Scientist: The target is a heavy-metal-associated domain-containing protein from a Spirochaetales bacterium, and the binder is a nanobody. Both chains are numbered sequentially from their first residue.

Target sequence: MAKVRSFYYLVDRLDCNIAADIRSALDTISGIESINMRLTENIIEVHSLRDVEEQLTIACIVAGTTLRTKVKKRDISV

Starting nanobody: EVQLVESGGGVVQPGGSLRLSCVASRIIYSLGFVAWYRQTPGNQRDWLATILGGGKSAYADSVKGRFTVSRDNAKNTVYLQMNSLRPEDTALYYCRDFSNDYWGQGTLVTVSS

Here is the predicted structure of the unmutated complex.
């Protein structure tokens, strides 16, 4: 049985409206357990069976922002 | 198992138009987060356009203004309207469902005089 992993993505700008658009796209994706939108950090945290970087790149374009890069948990400010 | 089926490809002259369709093989499978890609021999598949369940869409710069993605939720169908076609648009066109990462088999578009 595959295990859920945590993935962290840095975006250019993440406000409530952009986050809502991105969530609506990701909510359709099978294998995502949860999504945490860290607005002040411009981080999208995804708990999922697989990396969704490609899907998220496109979702960001639709929402009017840009995915910058995947980051590690240790790279995020406490 | 769900499969996506593309249709509407064919041969057209430069400046012509085609409309591609993408449907799921099972009627209860709802197409939500769908993208169109195209591929030429020896190259990777290139993203062209995406449409979400609510109708919001985005386009690659290479097709913006010429291609329009749309959906008909009653028919569970996603369309790609291709206008002002050019020889460089000749490719195998795929729809992709991101929900479960399904791909269609592709429909061939040939733009030649």
């Amino acid at each position: 049985m595959a295990k859920v992993r945590s993935f962290y993505y840095l975006v250019d700008r993440l406000d409530c409206n952009i986050a809502a658009d991105i969530r609506s796209a990701l909510d359709t994706i099978s294998g995502i357990e949860s999504i945490n939108m860290r607005l002040t950090e411009n981080i999208i945290e995804v708990h999922s069976l697989r990396d969704v970087e490609e899907q998220l790149t496109i979702a960001c374009i639709v929402a009017g922002t840009t995915l910058r890069t995947k980051v590690k948990k240790r790279d995020i400010s406490v | 198992e769900v499969q996506l089926v593309e249709s509407g490809g064919g041969v057209v002259q430069p400046g012509g138009s085609l409309r591609l369709s993408c449907v799921a093989s099972r009627i209860i499978y709802s197409l939500g987060f769908v993208a169109w890609y195209r591929q030429t021999p020896g190259n990777q598949r290139d993203w062209l356009a995406t449409i979400l369940g609510g109708g919001k869409s985005a386009y690659a710069d290479s097709v913006k203004g010429r291609f329009t993605v749309s959906r008909d939720n009653a028919k569970n169908t996603v369309y790609l309207q291709m206008n002002s076609l050019r020889p460089e648009d000749t490719a195998l066109y795929y729809c992709r469902d991101f929900s479960n990462d399904y791909w269609g088999q592709g429909t061939l578009v040939t733009v030649s005089s």

Where does the nanobody sit?

Colleague: On two target helices and the loops beside them. Ala25, Ile29, Ile58, Ala59, Ile61 and Val62 offer a nonpolar surface, with acidic Asp21, Asp27 and Glu54 around it and polar Thr28 and Ser30 nearby. These structures and verdicts on binding all come from computed predictions; nothing here has been measured.

Scientist: The first baseline is the starting nanobody. Trial 1 puts isoleucine in place of Phe33 in CDR1, and phenylalanine in place of Thr50 and valine in place of Leu52 in CDR2. Could that cost the binder some of its grip on the target?

Colleague: Yes, the predicted grip loosens, so the baseline stays. Phe33 touches Ala25, Ile29, Gln55, Ile58 and Ala59; Ile33 keeps only Ile29 and Ile58, probably because it is smaller. Phe50 keeps Thr50's contact with Ile58 but loses Val62, while Val52 holds both of Leu52's partners, Ala25 and Val62. The three mutations can't be judged separately.

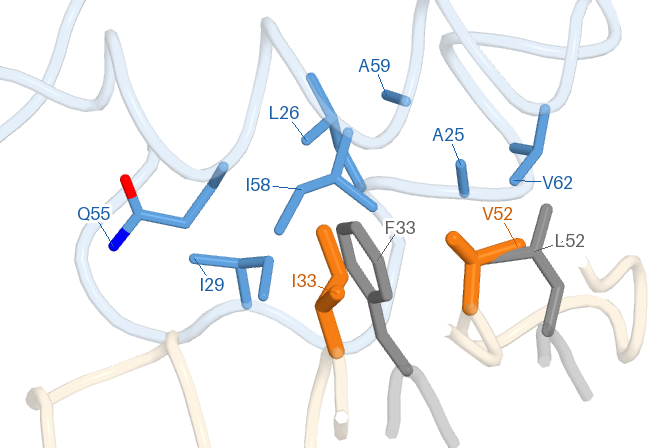
Isoleucine in place of Phe33 and valine in place of Leu52, with old side chains gray, new ones orange and target residues, including Ala25, Ile29, Ile58 and Val62, blue. Each close-up shows one of several predicted models, with close polar atoms joined by dashes; a bond that most other predictions lack is treated as absent in the text.

Scientist: Trial 2 again has isoleucine in place of Phe33, now with threonine in place of Leu52 and aspartate in place of Gly54, also in CDR2. How does this look for binding?

Colleague: Poor; predicted binding deteriorates badly, and the baseline holds. The model can't place this variant reliably, so there are no new contacts to compare. Gly54 has no lasting contact to lose. Perhaps aspartate's negative charge is unwelcome near the target's Asp21, but that is only one of three changes.

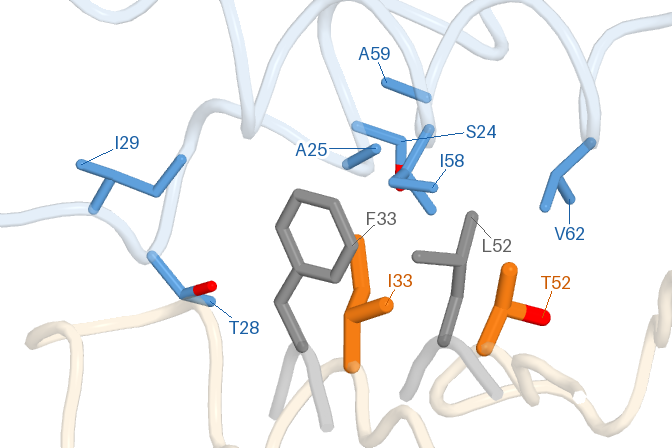
Isoleucine in place of Phe33 and threonine in place of Leu52, near the target's Ala25, Ile29, Ile58 and Val62.

Scientist: Trial 3 is tyrosine in place of Ser99 in CDR3. Does it improve binding, or is it a liability?

Colleague: It's a serious liability by prediction, and it isn't kept. Ser99's side chain hydrogen-bonds to Thr28 and to that residue's backbone, and its own backbone pairs with Ser30's. Tyr99 keeps the pairing and lies against Thr28, Ile29 and Ser30, but both side-chain bonds vanish. The bulkier ring seems a poor substitute for a small polar group.

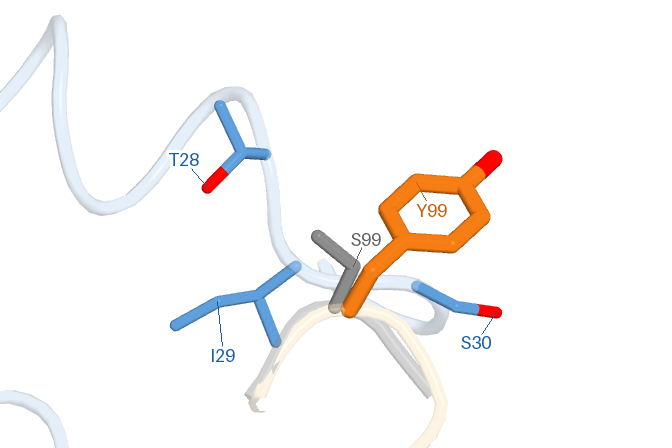
Tyrosine in place of Ser99, beside the target's Thr28, Ile29 and Ser30.

Scientist: Trial 4 is leucine in place of Phe98, also in CDR3. Hypothetically, would it make this binder worse at binding the target or better?

Colleague: Better, by prediction, and Leu98 joins the baseline. Phe98 sits against Gln55 and Ile58, and so does Leu98. The contacts therefore don't explain the gain.

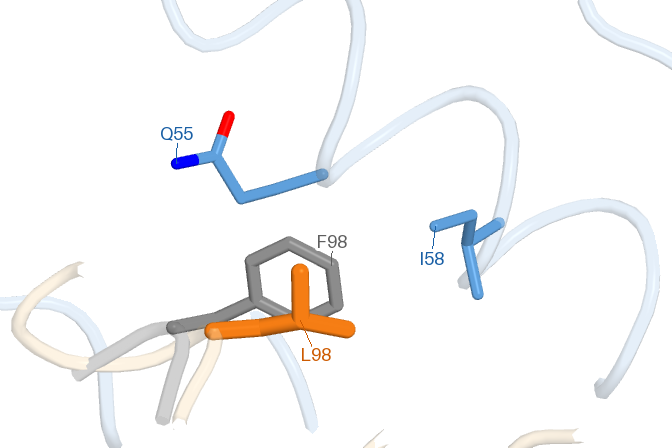
Leucine in place of Phe98, beside the target's Gln55 and Ile58.

Scientist: Trial 5 puts leucine in place of Gly32 in CDR1, and arginine in place of Gly53 and glycine in place of Ala58 in CDR2. Could these mutations cost the binder some of its grip?

Colleague: No, the predicted grip tightens, and all three are carried forward. Neither Gly32 nor Gly53 has a steady partner. Leu32 now rests on Thr28, and Arg53 comes marginally near Ser24 and Thr28. Gly58 gives up Ala58's contact with Ile61 and nearly all of that with Val62, while Phe33 loses Ile58 and Ala59. Leu32's added nonpolar surface may help, but the trial doesn't isolate it.

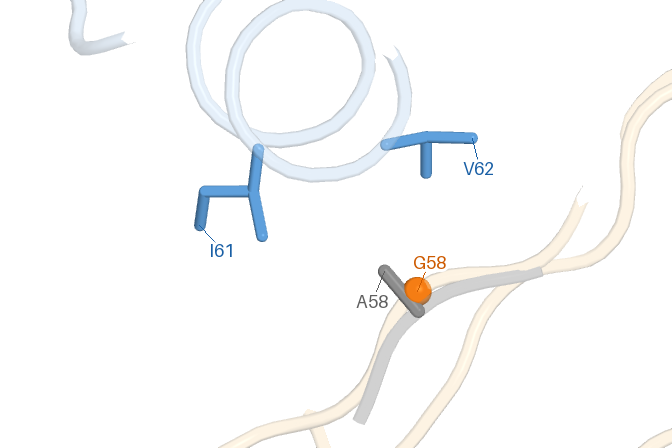
Glycine in place of Ala58, beside the target's Ile61 and Val62.

Scientist: Trial 6 is leucine in place of Ser99. How does that look for binding?

Colleague: Poor; predicted binding deteriorates sharply, and Ser99 stays. In this baseline Ser99 also touches Thr28 and makes a backbone hydrogen bond to Arg50. Leu99 touches Thr28 and Ile29 but makes none of Ser99's hydrogen bonds, and Asn100 loses its own to Ser30. A nonpolar side chain can't replace serine's hydrogen bonding, which probably matters here.

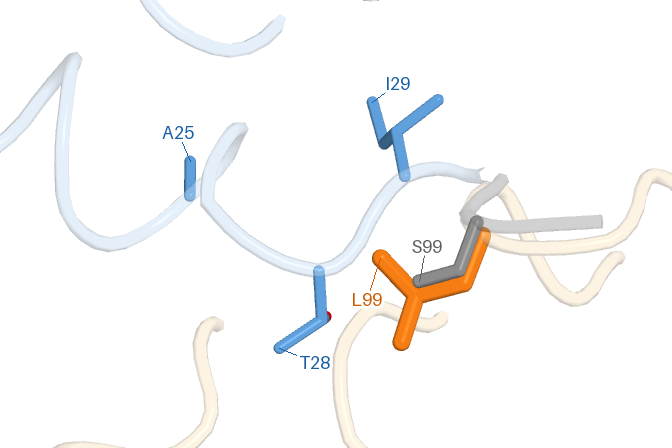
Leucine in place of Ser99, near the target's Ala25, Thr28 and Ile29.

Scientist: Trial 7 combines tryptophan in place of Thr50, alanine in place of Leu98 and serine in place of Asn100. Does it improve binding, or is it a liability?

Colleague: A severe liability, according to the prediction, so the baseline is unchanged. Thr50 touches Ile58 and Val62, Leu98 touches Gln55 and Ile58, and Asn100 hydrogen-bonds to Ser30. The variant has no dependable pose to show what replaces them. Alanine may simply be too small to fill Leu98's place, though the other two mutations could be to blame.

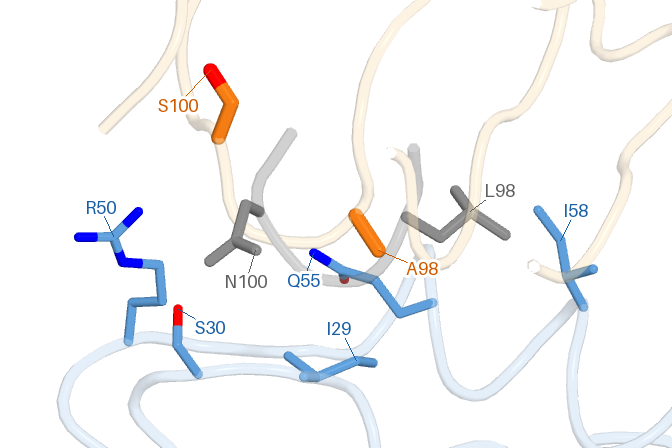
Alanine in place of Leu98 and serine in place of Asn100, near the target's Ser30, Arg50, Gln55 and Ile58.

Scientist: Trial 8 is tryptophan in place of Gly58. Hypothetically, worse at binding the target or better?

Colleague: Much worse, by prediction, so Gly58 remains. It only grazes Val62, whereas Trp58 lies against Ile61 and Val62, and Phe33 regains Ile58. But Tyr37, in the framework, loses its hydrogen bond to Glu54. The large side chain may disturb more than it adds.

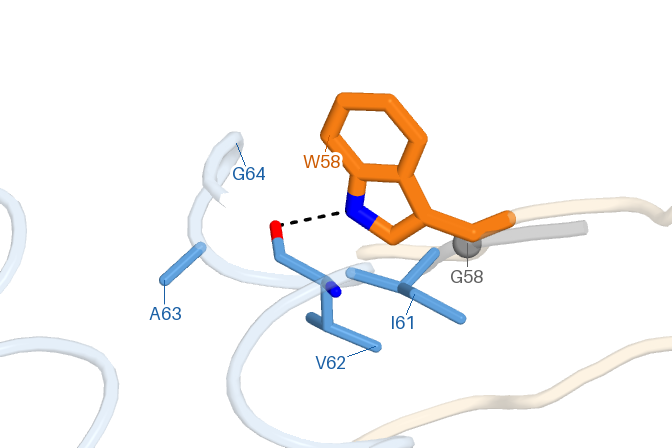
Tryptophan in place of Gly58, near the target's Ile61, Val62, Ala63 and Gly64.

Scientist: Trial 9 has tyrosine in place of Arg53, arginine in place of Lys56 and threonine in place of Ser99. Could it cost the binder some of its grip?

Colleague: Yes, the predicted grip loosens greatly, and none of the three is kept. Tyr53 finds no steady partner. Arg56 keeps Lys56's salt bridge with Asp21 and hydrogen-bonds to Val62's backbone. Thr99 still bonds to Thr28's backbone but loses the other bond to Thr28, and its backbone no longer reaches Arg50. Threonine's extra bulk may be awkward there, but the blame is shared.

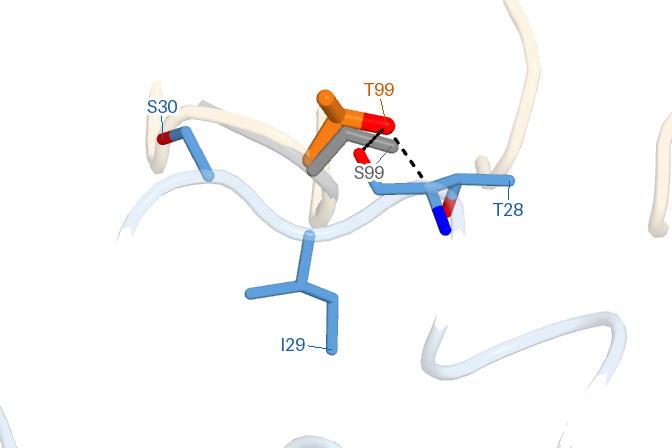
Threonine in place of Ser99, beside the target's Thr28, Ile29 and Ser30.

Scientist: Trial 10 has arginine in place of Phe33, isoleucine in place of Leu98 and alanine in place of Asp101 in CDR3. How does it look for binding?

Colleague: Very poor; predicted binding falls steeply, and the baseline stands. Phe33 rests on nonpolar Ala25 and Ile29, where a charged arginine is probably unwelcome. Leu98 covers Gln55 and Ile58, while Asp101 is only marginally near Arg50. With no trustworthy pose, the damage can't be assigned to one mutation.

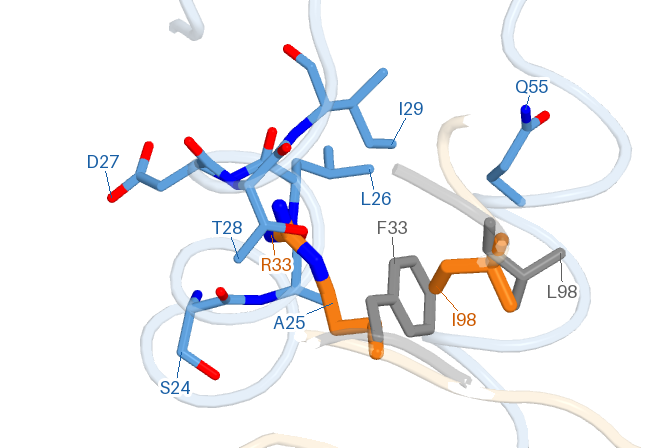
Arginine in place of Phe33 and isoleucine in place of Leu98, laid onto the earlier design's pose near the target's Ala25, Ile29 and Gln55.

Scientist: Trial 11 has aspartate in place of Arg53, proline in place of Gly58 and phenylalanine in place of Tyr59, all in CDR2. Does it improve binding, or is it a liability?

Colleague: It's a liability in the prediction, and the baseline stays. Pro58 gains Ile61 and Val62, and Phe33 gains Ile58 and Ala59. Against that, Tyr37 loses its bond to Glu54, and Thr50 and Leu52 both lose Val62. Asp53 and Phe59 hold nothing steadily. Aspartate's charge may suit this acidic side poorly, but the trial can't single it out.

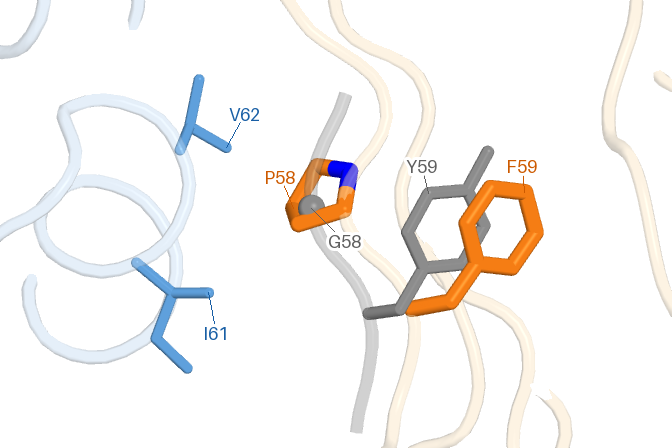
Proline in place of Gly58 and phenylalanine in place of Tyr59, beside the target's Ile61 and Val62.

Scientist: Trial 12 is methionine in place of Leu32. Hypothetically, worse at binding the target or better?

Colleague: Neither, by prediction; it's about level, and Leu32 stays. Both side chains rest on Thr28, and both are nonpolar and similar in size, which probably explains the tie.

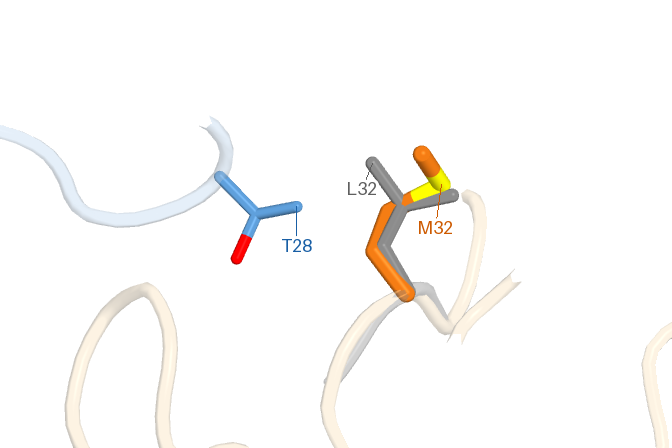
Methionine in place of Leu32, beside the target's Thr28.

Scientist: Trial 13 is lysine in place of Gly58. Could it cost the binder some of its grip?

Colleague: Yes, the predicted grip loosens greatly, and glycine stays. Lys58 touches Ile61 and Val62, and Phe33 gains Ile58 and Ala59. Yet Trp47, in the framework, loses Ile58 and Ile61, and Tyr37 loses Glu54. As with Trp58, a large side chain seems to displace useful contacts.

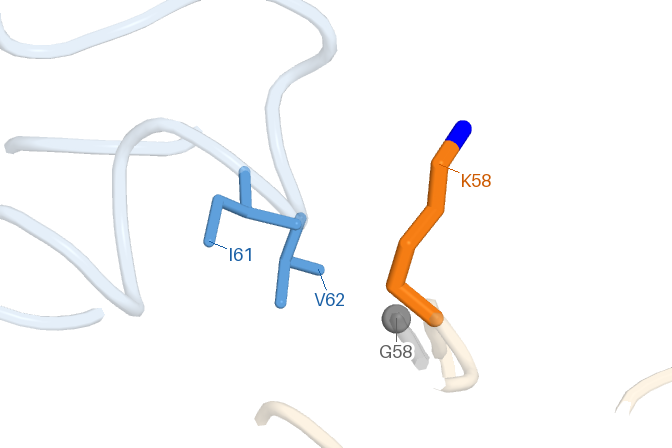
Lysine in place of Gly58, beside the target's Ile61 and Val62.

Scientist: Trial 14 is tyrosine in place of Arg53, alone this time. How does it look for binding?

Colleague: Unremarkable, with predicted binding about unchanged, so Arg53 stays. Arg53 barely reaches Ser24 and Thr28 here, and Tyr53 has no steady contact, so little is lost. Tyr53 is thus unlikely to be the main problem in trial 9.

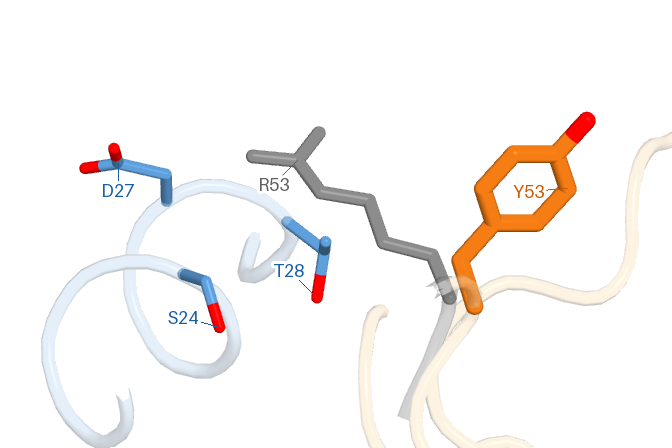
Tyrosine in place of Arg53, near the target's Ser24, Asp27 and Thr28.

Scientist: Trial 15 has arginine in place of Ser30 in CDR1, with asparagine in place of Gly54 and glutamate in place of Tyr59 in CDR2. Does it improve binding, or is it a liability?

Colleague: It improves predicted binding, and all three enter the baseline. Asn54 hydrogen-bonds to Asp21, touches Ser24 and makes a backbone hydrogen bond to it; Gly54 has no steady contact. Leu52 also gains Asp21. Arg30 and Glu59 hold nothing steadily. Asparagine's polar side chain suits this edge, but its share of the gain is untested.

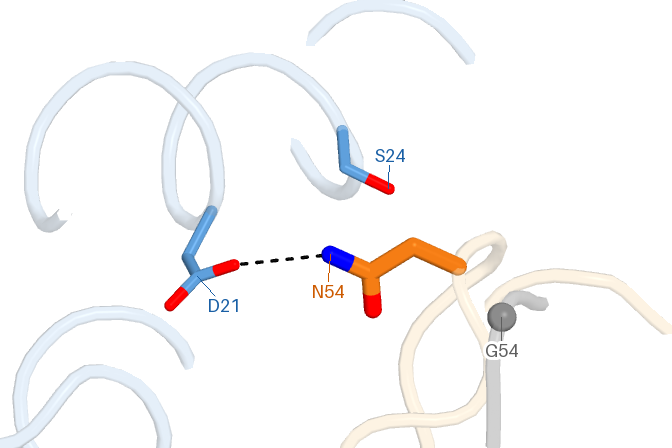
Asparagine in place of Gly54, beside the target's Asp21 and Ser24.

Scientist: Trial 16 has alanine in place of Leu32, phenylalanine in place of Leu98 and tyrosine in place of Ser99. Hypothetically, worse at binding the target or better?

Colleague: Much worse, by prediction, and the baseline holds. Ala32 still touches Thr28, and Phe98 still covers Gln55 and Ile58. Tyr99 again loses the side-chain bonds to Thr28, along with the backbone bond to Arg50, and Asn54 loses Asp21. Tyr99 fares badly alone in trial 3, so the lost polar contacts are a likely contributor.

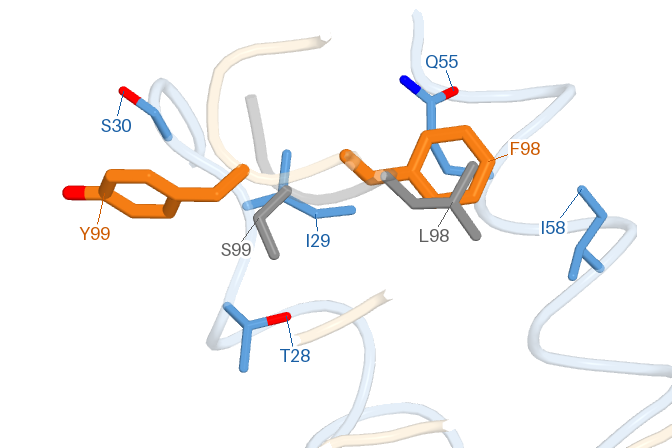
Tyrosine in place of Ser99 and phenylalanine in place of Leu98, near the target's Thr28, Ser30, Gln55 and Ile58.

Scientist: Trial 17 has arginine in place of Leu32, leucine in place of Arg53 and arginine in place of Lys56. Could it cost the binder some of its grip?

Colleague: Yes, the predicted grip loosens, and the baseline stays. Arg32 gains a hydrogen bond to Thr28's backbone, and Arg56 keeps the salt bridge with Asp21 while adding a bond to Val62's backbone. But in this baseline Arg53 forms a salt bridge with Asp27, which uncharged Leu53 can't make. Asn54 also loses Ser24. The lost charge pairing may matter, though the mutations come together.

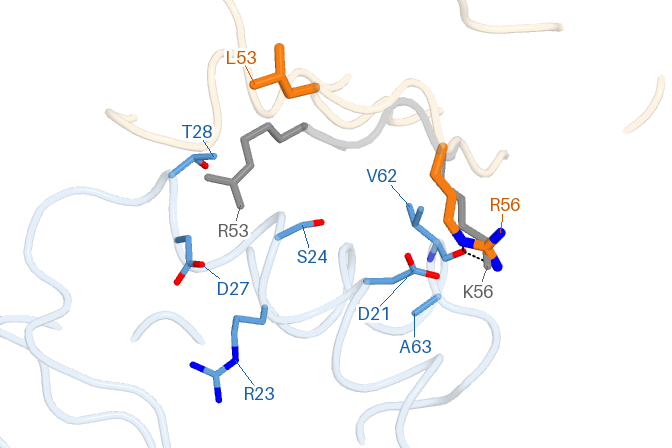
Arginine in place of Lys56 and leucine in place of Arg53, near the target's Asp21, Ser24, Asp27 and Val62.

Scientist: Which design comes out on top?

Colleague: The one from trial 15, predicted to bind far better than the start, with a confidently modelled interface. It carries Arg30, Leu32, Arg53, Asn54, Gly58, Glu59 and Leu98.

Final nanobody: EVQLVESGGGVVQPGGSLRLSCVASRIIYRLLFVAWYRQTPGNQRDWLATILRNGKSGEADSVKGRFTVSRDNAKNTVYLQMNSLRPEDTALYYCRDLSNDYWGQGTLVTVSS

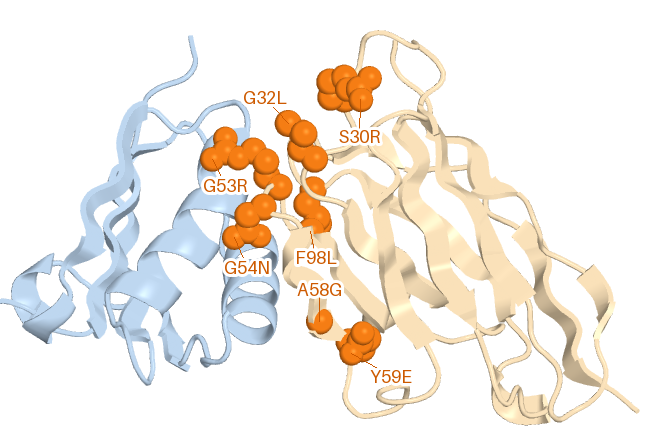
The whole final complex, with the target pale blue, the binder pale orange and the side chains that differ from the start shown as orange spheres.

Scientist: So what does this target want from a binder?

Colleague: The predictions favor a small, hydrogen-bonding serine at 99, facing Thr28 and Ser30. Tyrosine and leucine each fail there alone; threonine fails only in company. At 98 they favor leucine over phenylalanine against Gln55 and Ile58. At 58 they favor glycine, since tryptophan and lysine each do great harm despite touching more of the target.

At 32, leucine and methionine serve equally well against Thr28. Phe33 looks worth keeping on the nonpolar patch, although its replacements are only tried in groups. Trp47, Thr50 and Leu52 cover more of that patch.

Around the edge, polarity and positive charge look useful: Lys56 pairs with Asp21, Arg96 with Glu54, and Arg53 with Asp27. Arg53 is less settled, because tyrosine matches it before Asn54 arrives. Asn54 looks promising beside Asp21 and Ser24, but it shares its credit with two other mutations. What to avoid, on these predictions, is bulk at 58 and the loss of serine's hydrogen bonds at 99; aspartate at 53 or 54 is a weaker warning, seen only in groups.